# A nanobody interface on an anti-sigma factor antagonist

The surface covered by this nanobody is a highly charged patch on an anti-sigma factor antagonist from Thermoleophilia. It spans helix, strand and loop segments, with a cluster of arginines beside several acidic residues and accessible backbone groups.

Target sequence: MRRLRRRRGSLGSVTILEFETREQADRACVALRGELDLSTAEKVERELHRIEKTGTKLVVLDLSALTFLDSTGLRLIVGADQRARRSDRRLAVVRGPATIQRVFTITKLDERLEMVDSAGQV

Starting nanobody: DVQLQASGGGSVQAGGSLRLSCVASQNISNFYLLGWYRQVPGSQRERVALIFGNSIDYAGSVEGRFTISRDNAKNSIYLQMNNLKPEDSAVYYCRALGDRSYWGQGTQVTVSS

Residues are numbered sequentially along each chain, without an antibody numbering scheme. At the start, the binder's CDR1 and CDR2 loops cover target Arg85, Arg89 and Arg90, CDR3 reaches target Arg85, Glu111 and Arg112, and the framework meets the target's C-terminal end. All structures and binding effects described here are computed, and confirming them would take experiments. Each candidate is made from, and compared with, the best design so far, called the incumbent.

## The CDR loops and the target's arginines

Asp99Trp, in CDR3, is predicted to destabilize the complex. The aspartate forms a salt bridge with target Arg112, whereas the tryptophan variant cannot be placed reliably on the target. Lost charge pairing, added bulk or both may be responsible. The starting design remains the incumbent.

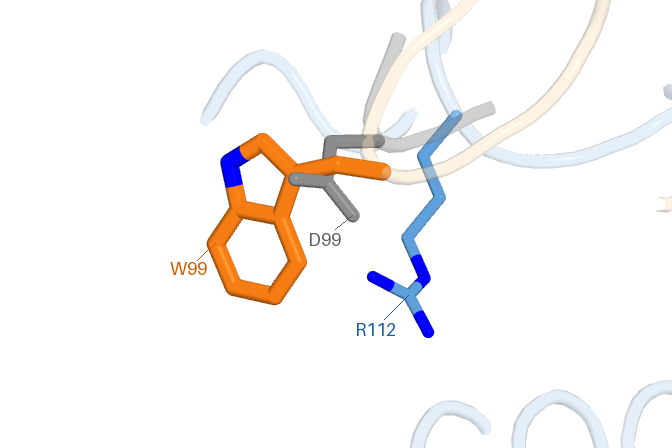
Asp99Trp beside target Arg112, with the old side chain in gray, the new one in orange and the target in blue. Here and below, any dashes link polar atoms that lie close in one sampled model; the text goes by what most predictions agree on, which may be fewer bonds.

With Asp99Glu at the same position, predicted affinity rises. Glutamate keeps the salt bridge to target Arg112, and its extra methylene may let the carboxylate meet the arginine in a more comfortable geometry. This candidate becomes the incumbent.

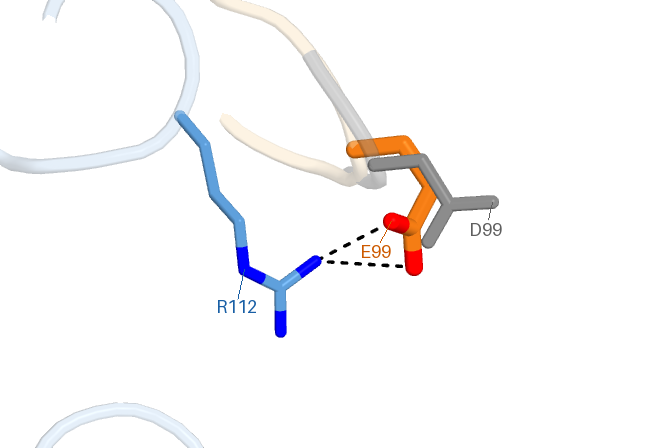
Asp99Glu beside target Arg112.

Combining Tyr32Phe in CDR1, Phe52Val and Asp57Val in CDR2, and Arg95Val in CDR3 is computed to be strongly unfavorable. In the incumbent, binder Tyr32 hydrogen-bonds to the backbone of target Arg89 and Leu91, binder Phe52 lies against target Arg89 and Arg90, and binder Asp57 pairs with that same Arg90. Binder Arg95 only grazes the target. The set removes polar groups and an aromatic ring at once, yields no dependable binding geometry and is dropped.

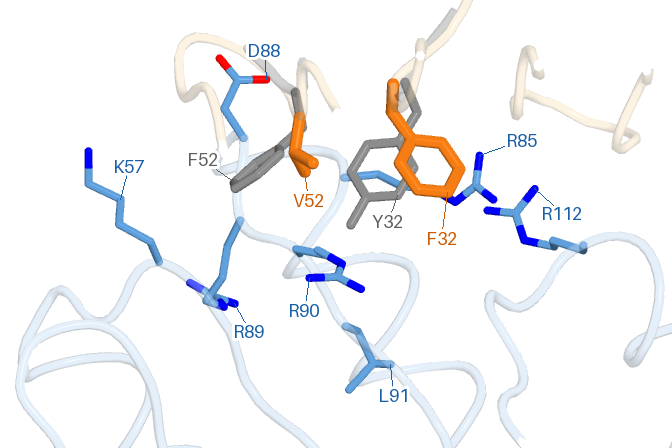
Tyr32Phe and Phe52Val laid onto the incumbent's pose, near target Arg85, Arg89, Arg90 and Leu91.

Glu99Ser makes predicted affinity fall. The short, neutral serine gives up the salt bridge and scarcely reaches target Arg85 and Arg112, while binder Tyr32 loses its hydrogen bond to target Leu91. Taken with the tryptophan result, this suggests a preference for an acid here, and Glu99 stays.

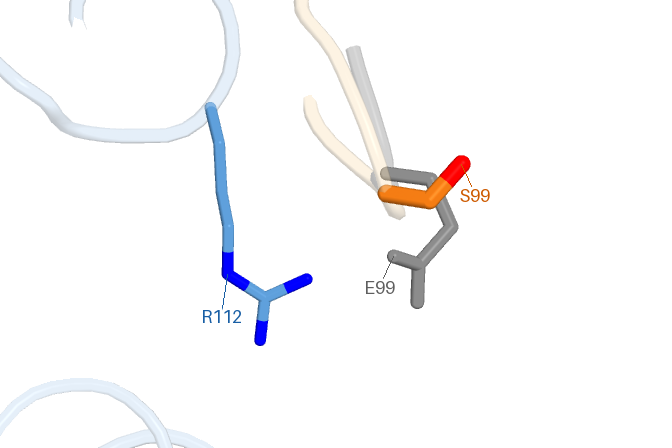
Glu99Ser beside target Arg112.

Phe52Trp, in CDR2, is predicted to stabilize the complex. The indole preserves the packing against target Arg89 and Arg90 and adds a hydrogen bond to the backbone of target Asp88. A broader ring with an NH donor plausibly suits this site. Elsewhere, binder Arg100 gains contact with target Glu111, binder Gln44 stops packing against target Asp117, and binder Arg47 is no longer near the like charge of target Arg27. Trp52 is carried forward with Glu99.

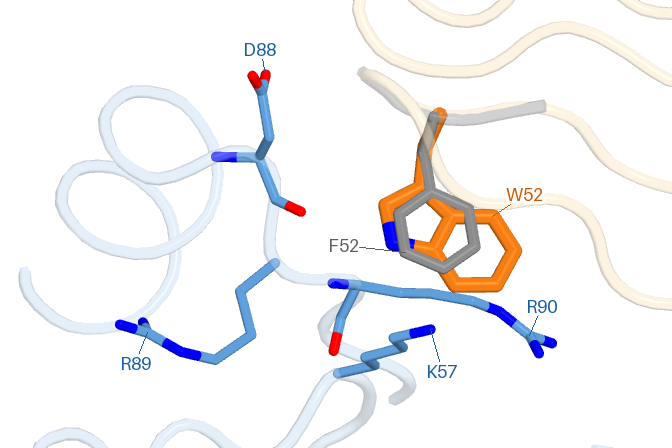
Phe52Trp among target Lys57, Asp88, Arg89 and Arg90.

## Contacts around target Arg90 and Glu111

When Tyr32Phe, Leu33Tyr, Leu50Val and Leu97Met are made together across the CDRs, predicted affinity falls sharply. The incumbent's Leu33 and Leu50 rest against target Arg90, and its Leu97 against target Arg112 and Glu114. The candidate reshapes these side chains and removes the hydroxyl of binder Tyr32, but its placement is too uncertain to show which change matters.

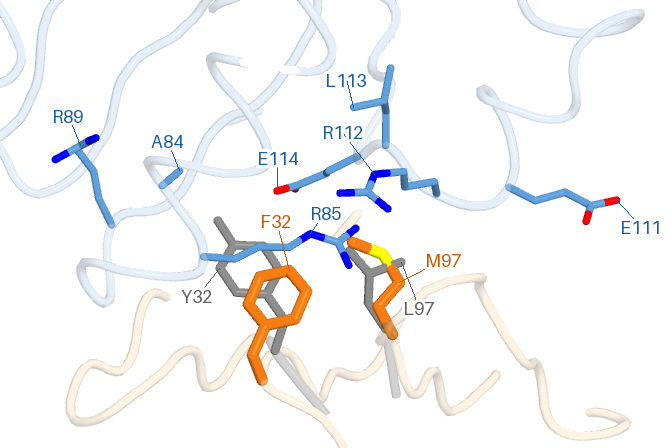
Tyr32Phe and Leu97Met with target Arg85, Arg89, Arg112 and Glu114.

Leu33Glu alone, in CDR1, is computed to be highly unfavorable. Leucine packs against target Arg90, and although an acid might seem a natural partner for that arginine, no reliable complex emerges. The site may need a nonpolar surface, and nearby target Glu114 could repel a carboxylate.

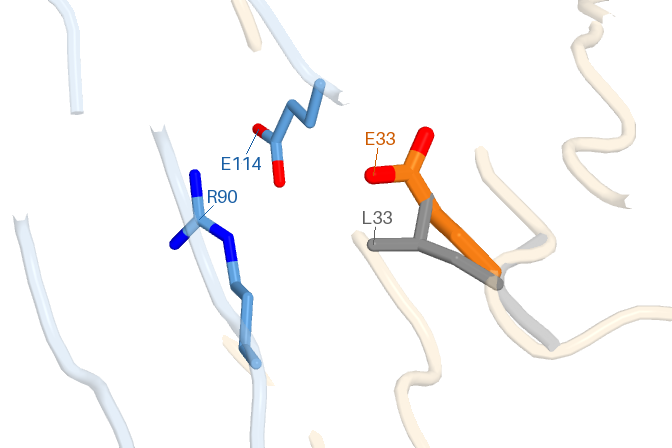
Leu33Glu laid onto the incumbent's pose, with target Arg90 and Glu114.

Ser101Glu, in CDR3, is predicted to destabilize the complex greatly. The main-chain hydrogen bond with target Glu111 survives, the new side chain lies against that residue, and binder Trp52 gains contact with target Asp88. Placing one carboxylate beside another probably costs more than the added packing returns.

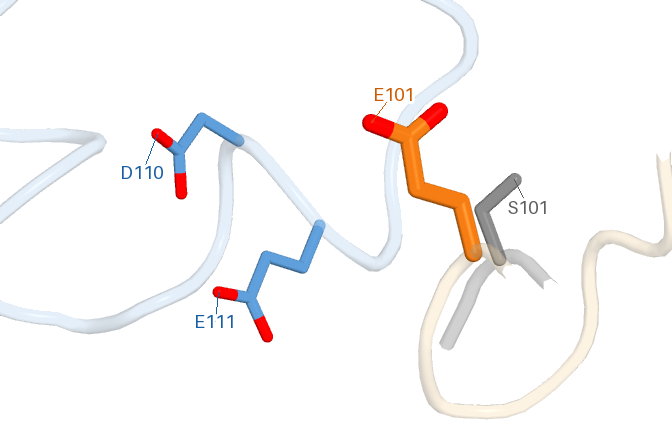
Ser101Glu beside target Asp110 and Glu111.

## CDR1 and CDR2 along the target's Asp88 loop

The candidate carrying Asn30Asp and Tyr32Arg in CDR1 with Trp52Phe and Gly53Ser in CDR2 shows a large fall in predicted affinity. Binder Arg32 brings positive charge close to target Arg85 and lacks the bond to target Leu91. Binder Phe52 loses the backbone bond to target Asp88, although the new Ser53 hydrogen-bonds to that residue. Binder position 30 still makes no lasting contact, and binder Leu33 and Leu50 disengage from target Arg90. Any of several changes could contribute.

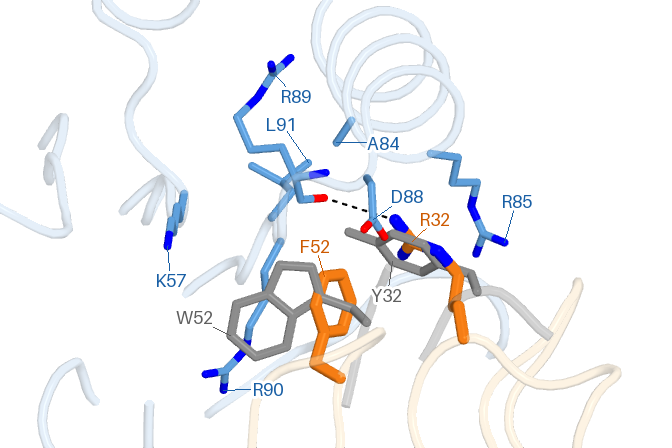
Tyr32Arg and Trp52Phe with target Arg85, Asp88, Arg89, Arg90 and Leu91.

Leu33Ile leaves predicted affinity essentially unchanged. Isoleucine lies against target Arg90 as leucine does, and binder Trp52 gains a hydrogen bond to the backbone of target Lys57. Either aliphatic shape appears acceptable, and the incumbent keeps its place.

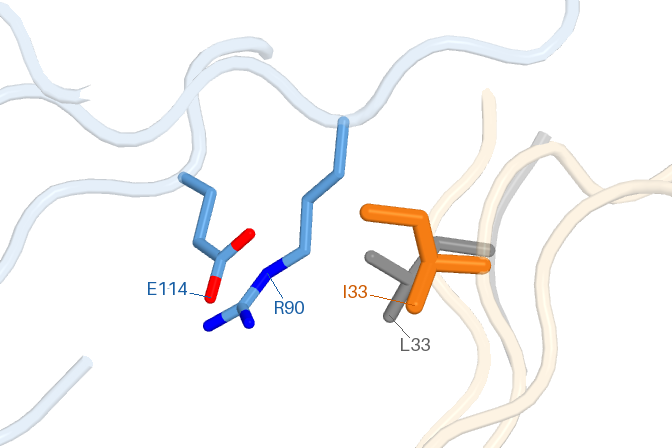
Leu33Ile beside target Arg90 and Glu114.

Tyr32Trp is computed to be very unfavorable. The larger ring contacts target Arg85, Asp88 and Arg89 but loses tyrosine's hydrogen bonds to the backbone of target Arg89 and Leu91. Binder Leu33 also parts from target Arg90, and binder Arg100 from target Glu111. Extra aromatic surface seems a poor substitute for a well-placed hydroxyl.

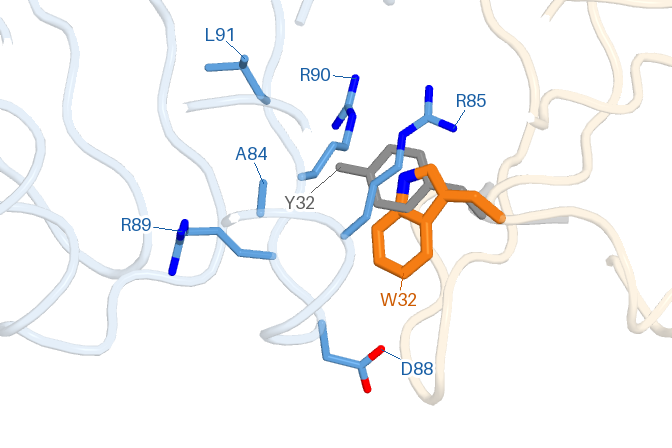
Tyr32Trp among target Arg85, Asp88, Arg89 and Leu91.

Together, Tyr32Phe, Leu50Val, Gly53Asn and Leu97His are predicted to destabilize the complex severely. They remove the tyrosine hydroxyl, shorten a side chain touching target Arg90, add bulk near target Asp88 and put a polar ring where leucine meets target Arg112 and Glu114. Without a well-defined bound structure, their effects cannot be separated.

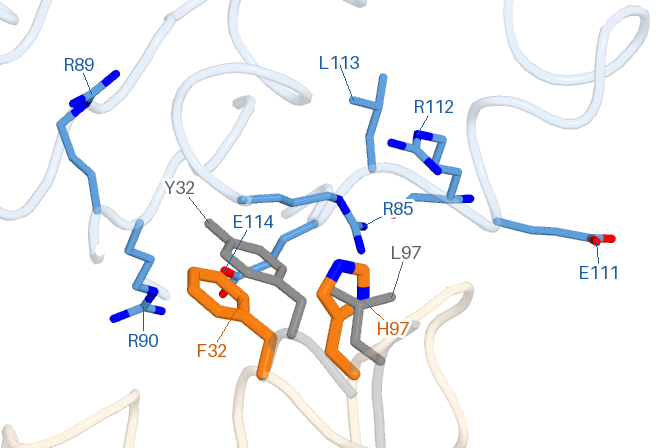
Leu97His and Tyr32Phe with target Arg85, Arg89, Arg112 and Glu114.

After Ser55Gln, in CDR2, predicted affinity falls. Serine only brushes target Lys57, whereas glutamine packs against it. Binder Trp52 gains contact with target Asp88, but binder Tyr32 loses its packing against target Arg89. That exchange may be a poor one, though the contacts give no clear explanation.

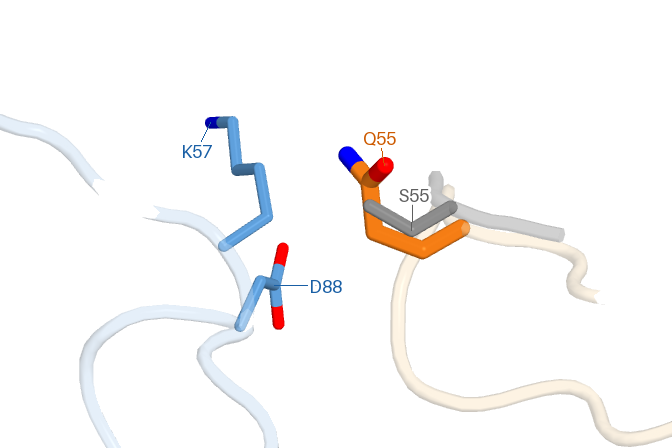
Ser55Gln beside target Lys57 and Asp88.

## Packing across the patch, from target Lys57 to Glu114

The combination of Leu33Ile in CDR1, Asp57Ser in CDR2, and Arg95Lys and Leu97Ile in CDR3 is computed to be favorable. Binder Ile33 stays against target Arg90, while binder Ile97 keeps target Glu114 and releases target Arg112. Binder positions 57 and 95, already marginal, now make no persistent contact. The hydrogen bond from binder Trp52 moves from the backbone of target Asp88 to that of target Lys57, and binder Ser101 gains a further bond to the backbone of target Glu111. A subtle reseating of the loops may explain the gain, but no single edit can be credited. All four enter the incumbent.

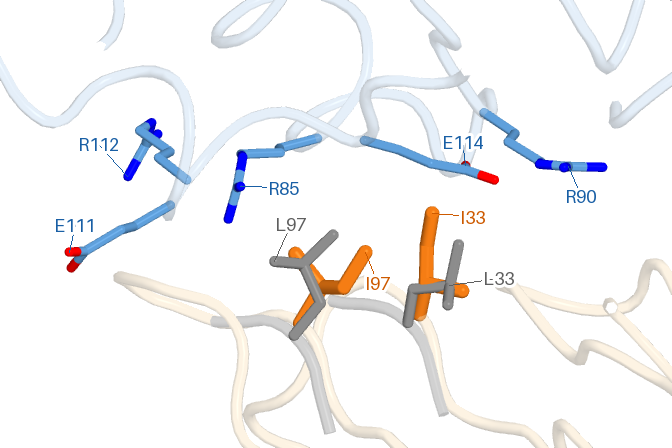
Leu97Ile and Leu33Ile with target Arg90, Glu111, Arg112 and Glu114.

With Trp52Asp, predicted affinity falls steeply. The edit removes the ring that covers target Arg89 and Arg90 and bonds to the backbone of target Lys57, and the variant has no trustworthy placement. These arginines appear to favor a flat packing partner here over a small countercharge.

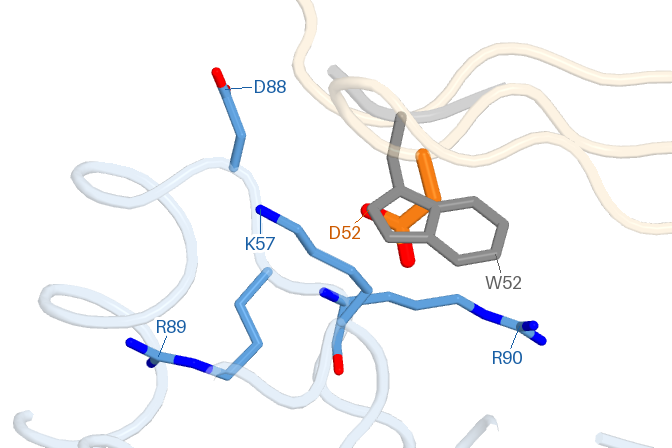
Trp52Asp laid onto the incumbent's pose, with target Lys57, Asp88, Arg89 and Arg90.

Trp52Phe and Ser57Tyr in CDR2, joined by Gly98Ser and Glu99Gly in CDR3, are computed to be strongly unfavorable. The set removes the indole donor, enlarges a noncontacting residue and adds a side chain to the glycine whose backbone bonds to target Arg85. It also removes the acid at binder position 99, which in this incumbent only skims target Arg85 and Arg112. The resulting contacts are unresolved.

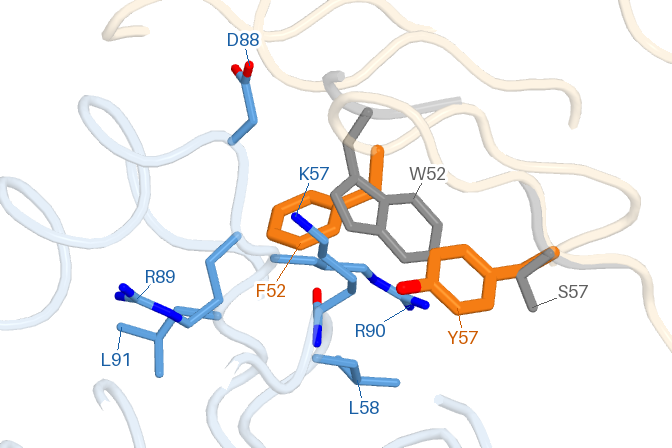
Trp52Phe and Ser57Tyr laid onto the incumbent's pose, near target Lys57, Arg89 and Arg90.

Tyr32Trp, now made on the updated incumbent, is again predicted to destabilize the complex greatly. Tryptophan spreads over target Ala84, Arg85, Asp88 and Arg89, but the backbone bonds to target Arg89 and Leu91 disappear. The same loss in both backgrounds strengthens the inference that these bonds matter.

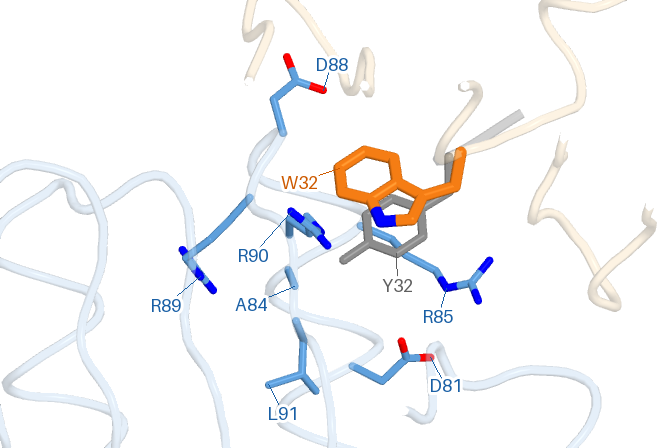
Tyr32Trp among target Ala84, Arg85, Asp88, Arg89 and Leu91.

For Leu50Met, Ser57Val, Gly98Glu and Ser101Asp together, the fall in predicted affinity is large. The incumbent's Leu50 touches target Arg90, and its Gly98 and Ser101 hydrogen-bond to target Arg85 and Glu111, respectively. No convincing arrangement is found for the candidate. Repulsion from target Glu111 would fit the Ser101Glu result, but is only one possible cause.

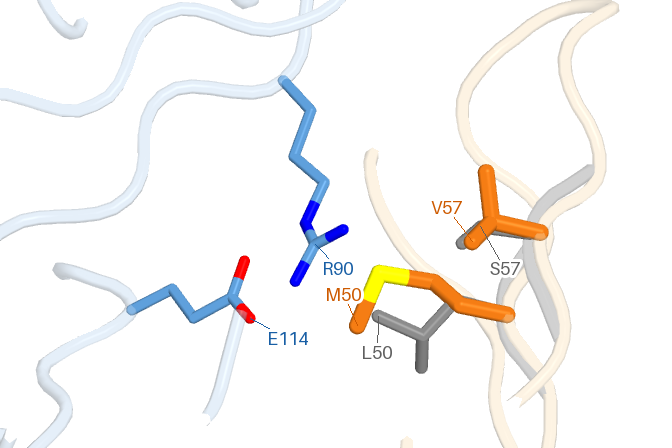
Leu50Met and Ser57Val laid onto the incumbent's pose, with target Arg90 and Glu114.

A candidate with Tyr32Phe, Ser55Tyr, Ser57Asp and Gly98Ile is computed to be highly unfavorable. The replaced serines have little or no target contact, whereas binder Tyr32 and Gly98 both form hydrogen bonds across the interface. Losing the hydroxyl or crowding the glycine site could be costly, although the bound orientation is too uncertain to tell. The incumbent stands.

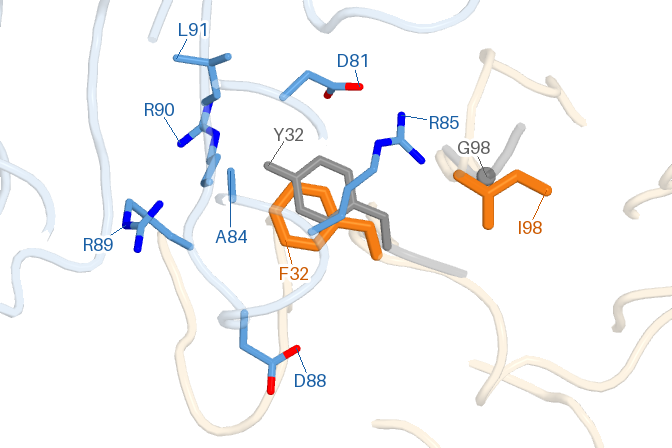
Tyr32Phe and Gly98Ile with target Asp81, Arg85, Arg89 and Leu91.

## The interface as a whole

The best design carries Leu33Ile, Phe52Trp, Asp57Ser, Arg95Lys, Leu97Ile and Asp99Glu. Its predicted affinity is far above that of the start, and its interface is modelled with confidence.

Final nanobody: DVQLQASGGGSVQAGGSLRLSCVASQNISNFYILGWYRQVPGSQRERVALIWGNSISYAGSVEGRFTISRDNAKNSIYLQMNNLKPEDSAVYYCKAIGERSYWGQGTQVTVSS

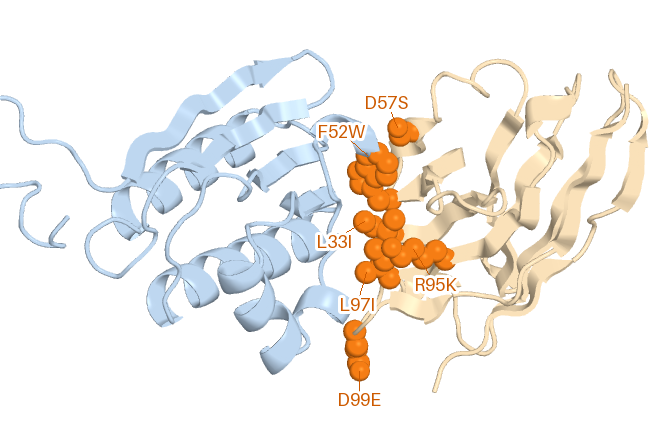
The final complex, with the target in pale blue, the binder in pale orange and side chains that differ from the start as orange spheres.

The predictions favor a binder that packs against the target's arginines while hydrogen-bonding to the adjacent backbone. Tyrosine at binder position 32 does this at target Arg85, Arg89 and Leu91, and tryptophan at position 52 does it at target Arg89, Arg90 and Lys57. Aliphatic side chains at binder positions 33 and 50 cover target Arg90, and another at 97 meets target Glu114.

In CDR3, the predictions favor glutamate at 99, although its salt bridge does not persist in the final model. Binder Gly98 and Ser101 supply backbone hydrogen bonds, and binder Arg100 pairs with target Glu111. Framework Gln44 and Arg47 bond to the target's C-terminal end. These last three residues are never edited, and binder positions 50, 97 and 98 change only in combinations, so their preferences are less certain.

The changes to avoid, on these predictions, are acids at binder positions 33, 52 and 101, tryptophan in place of Tyr32, and loss of the acid at 99. Although this surface is rich in arginine, added negative charge or bulk is not expected to help when it displaces close packing or backbone hydrogen bonds.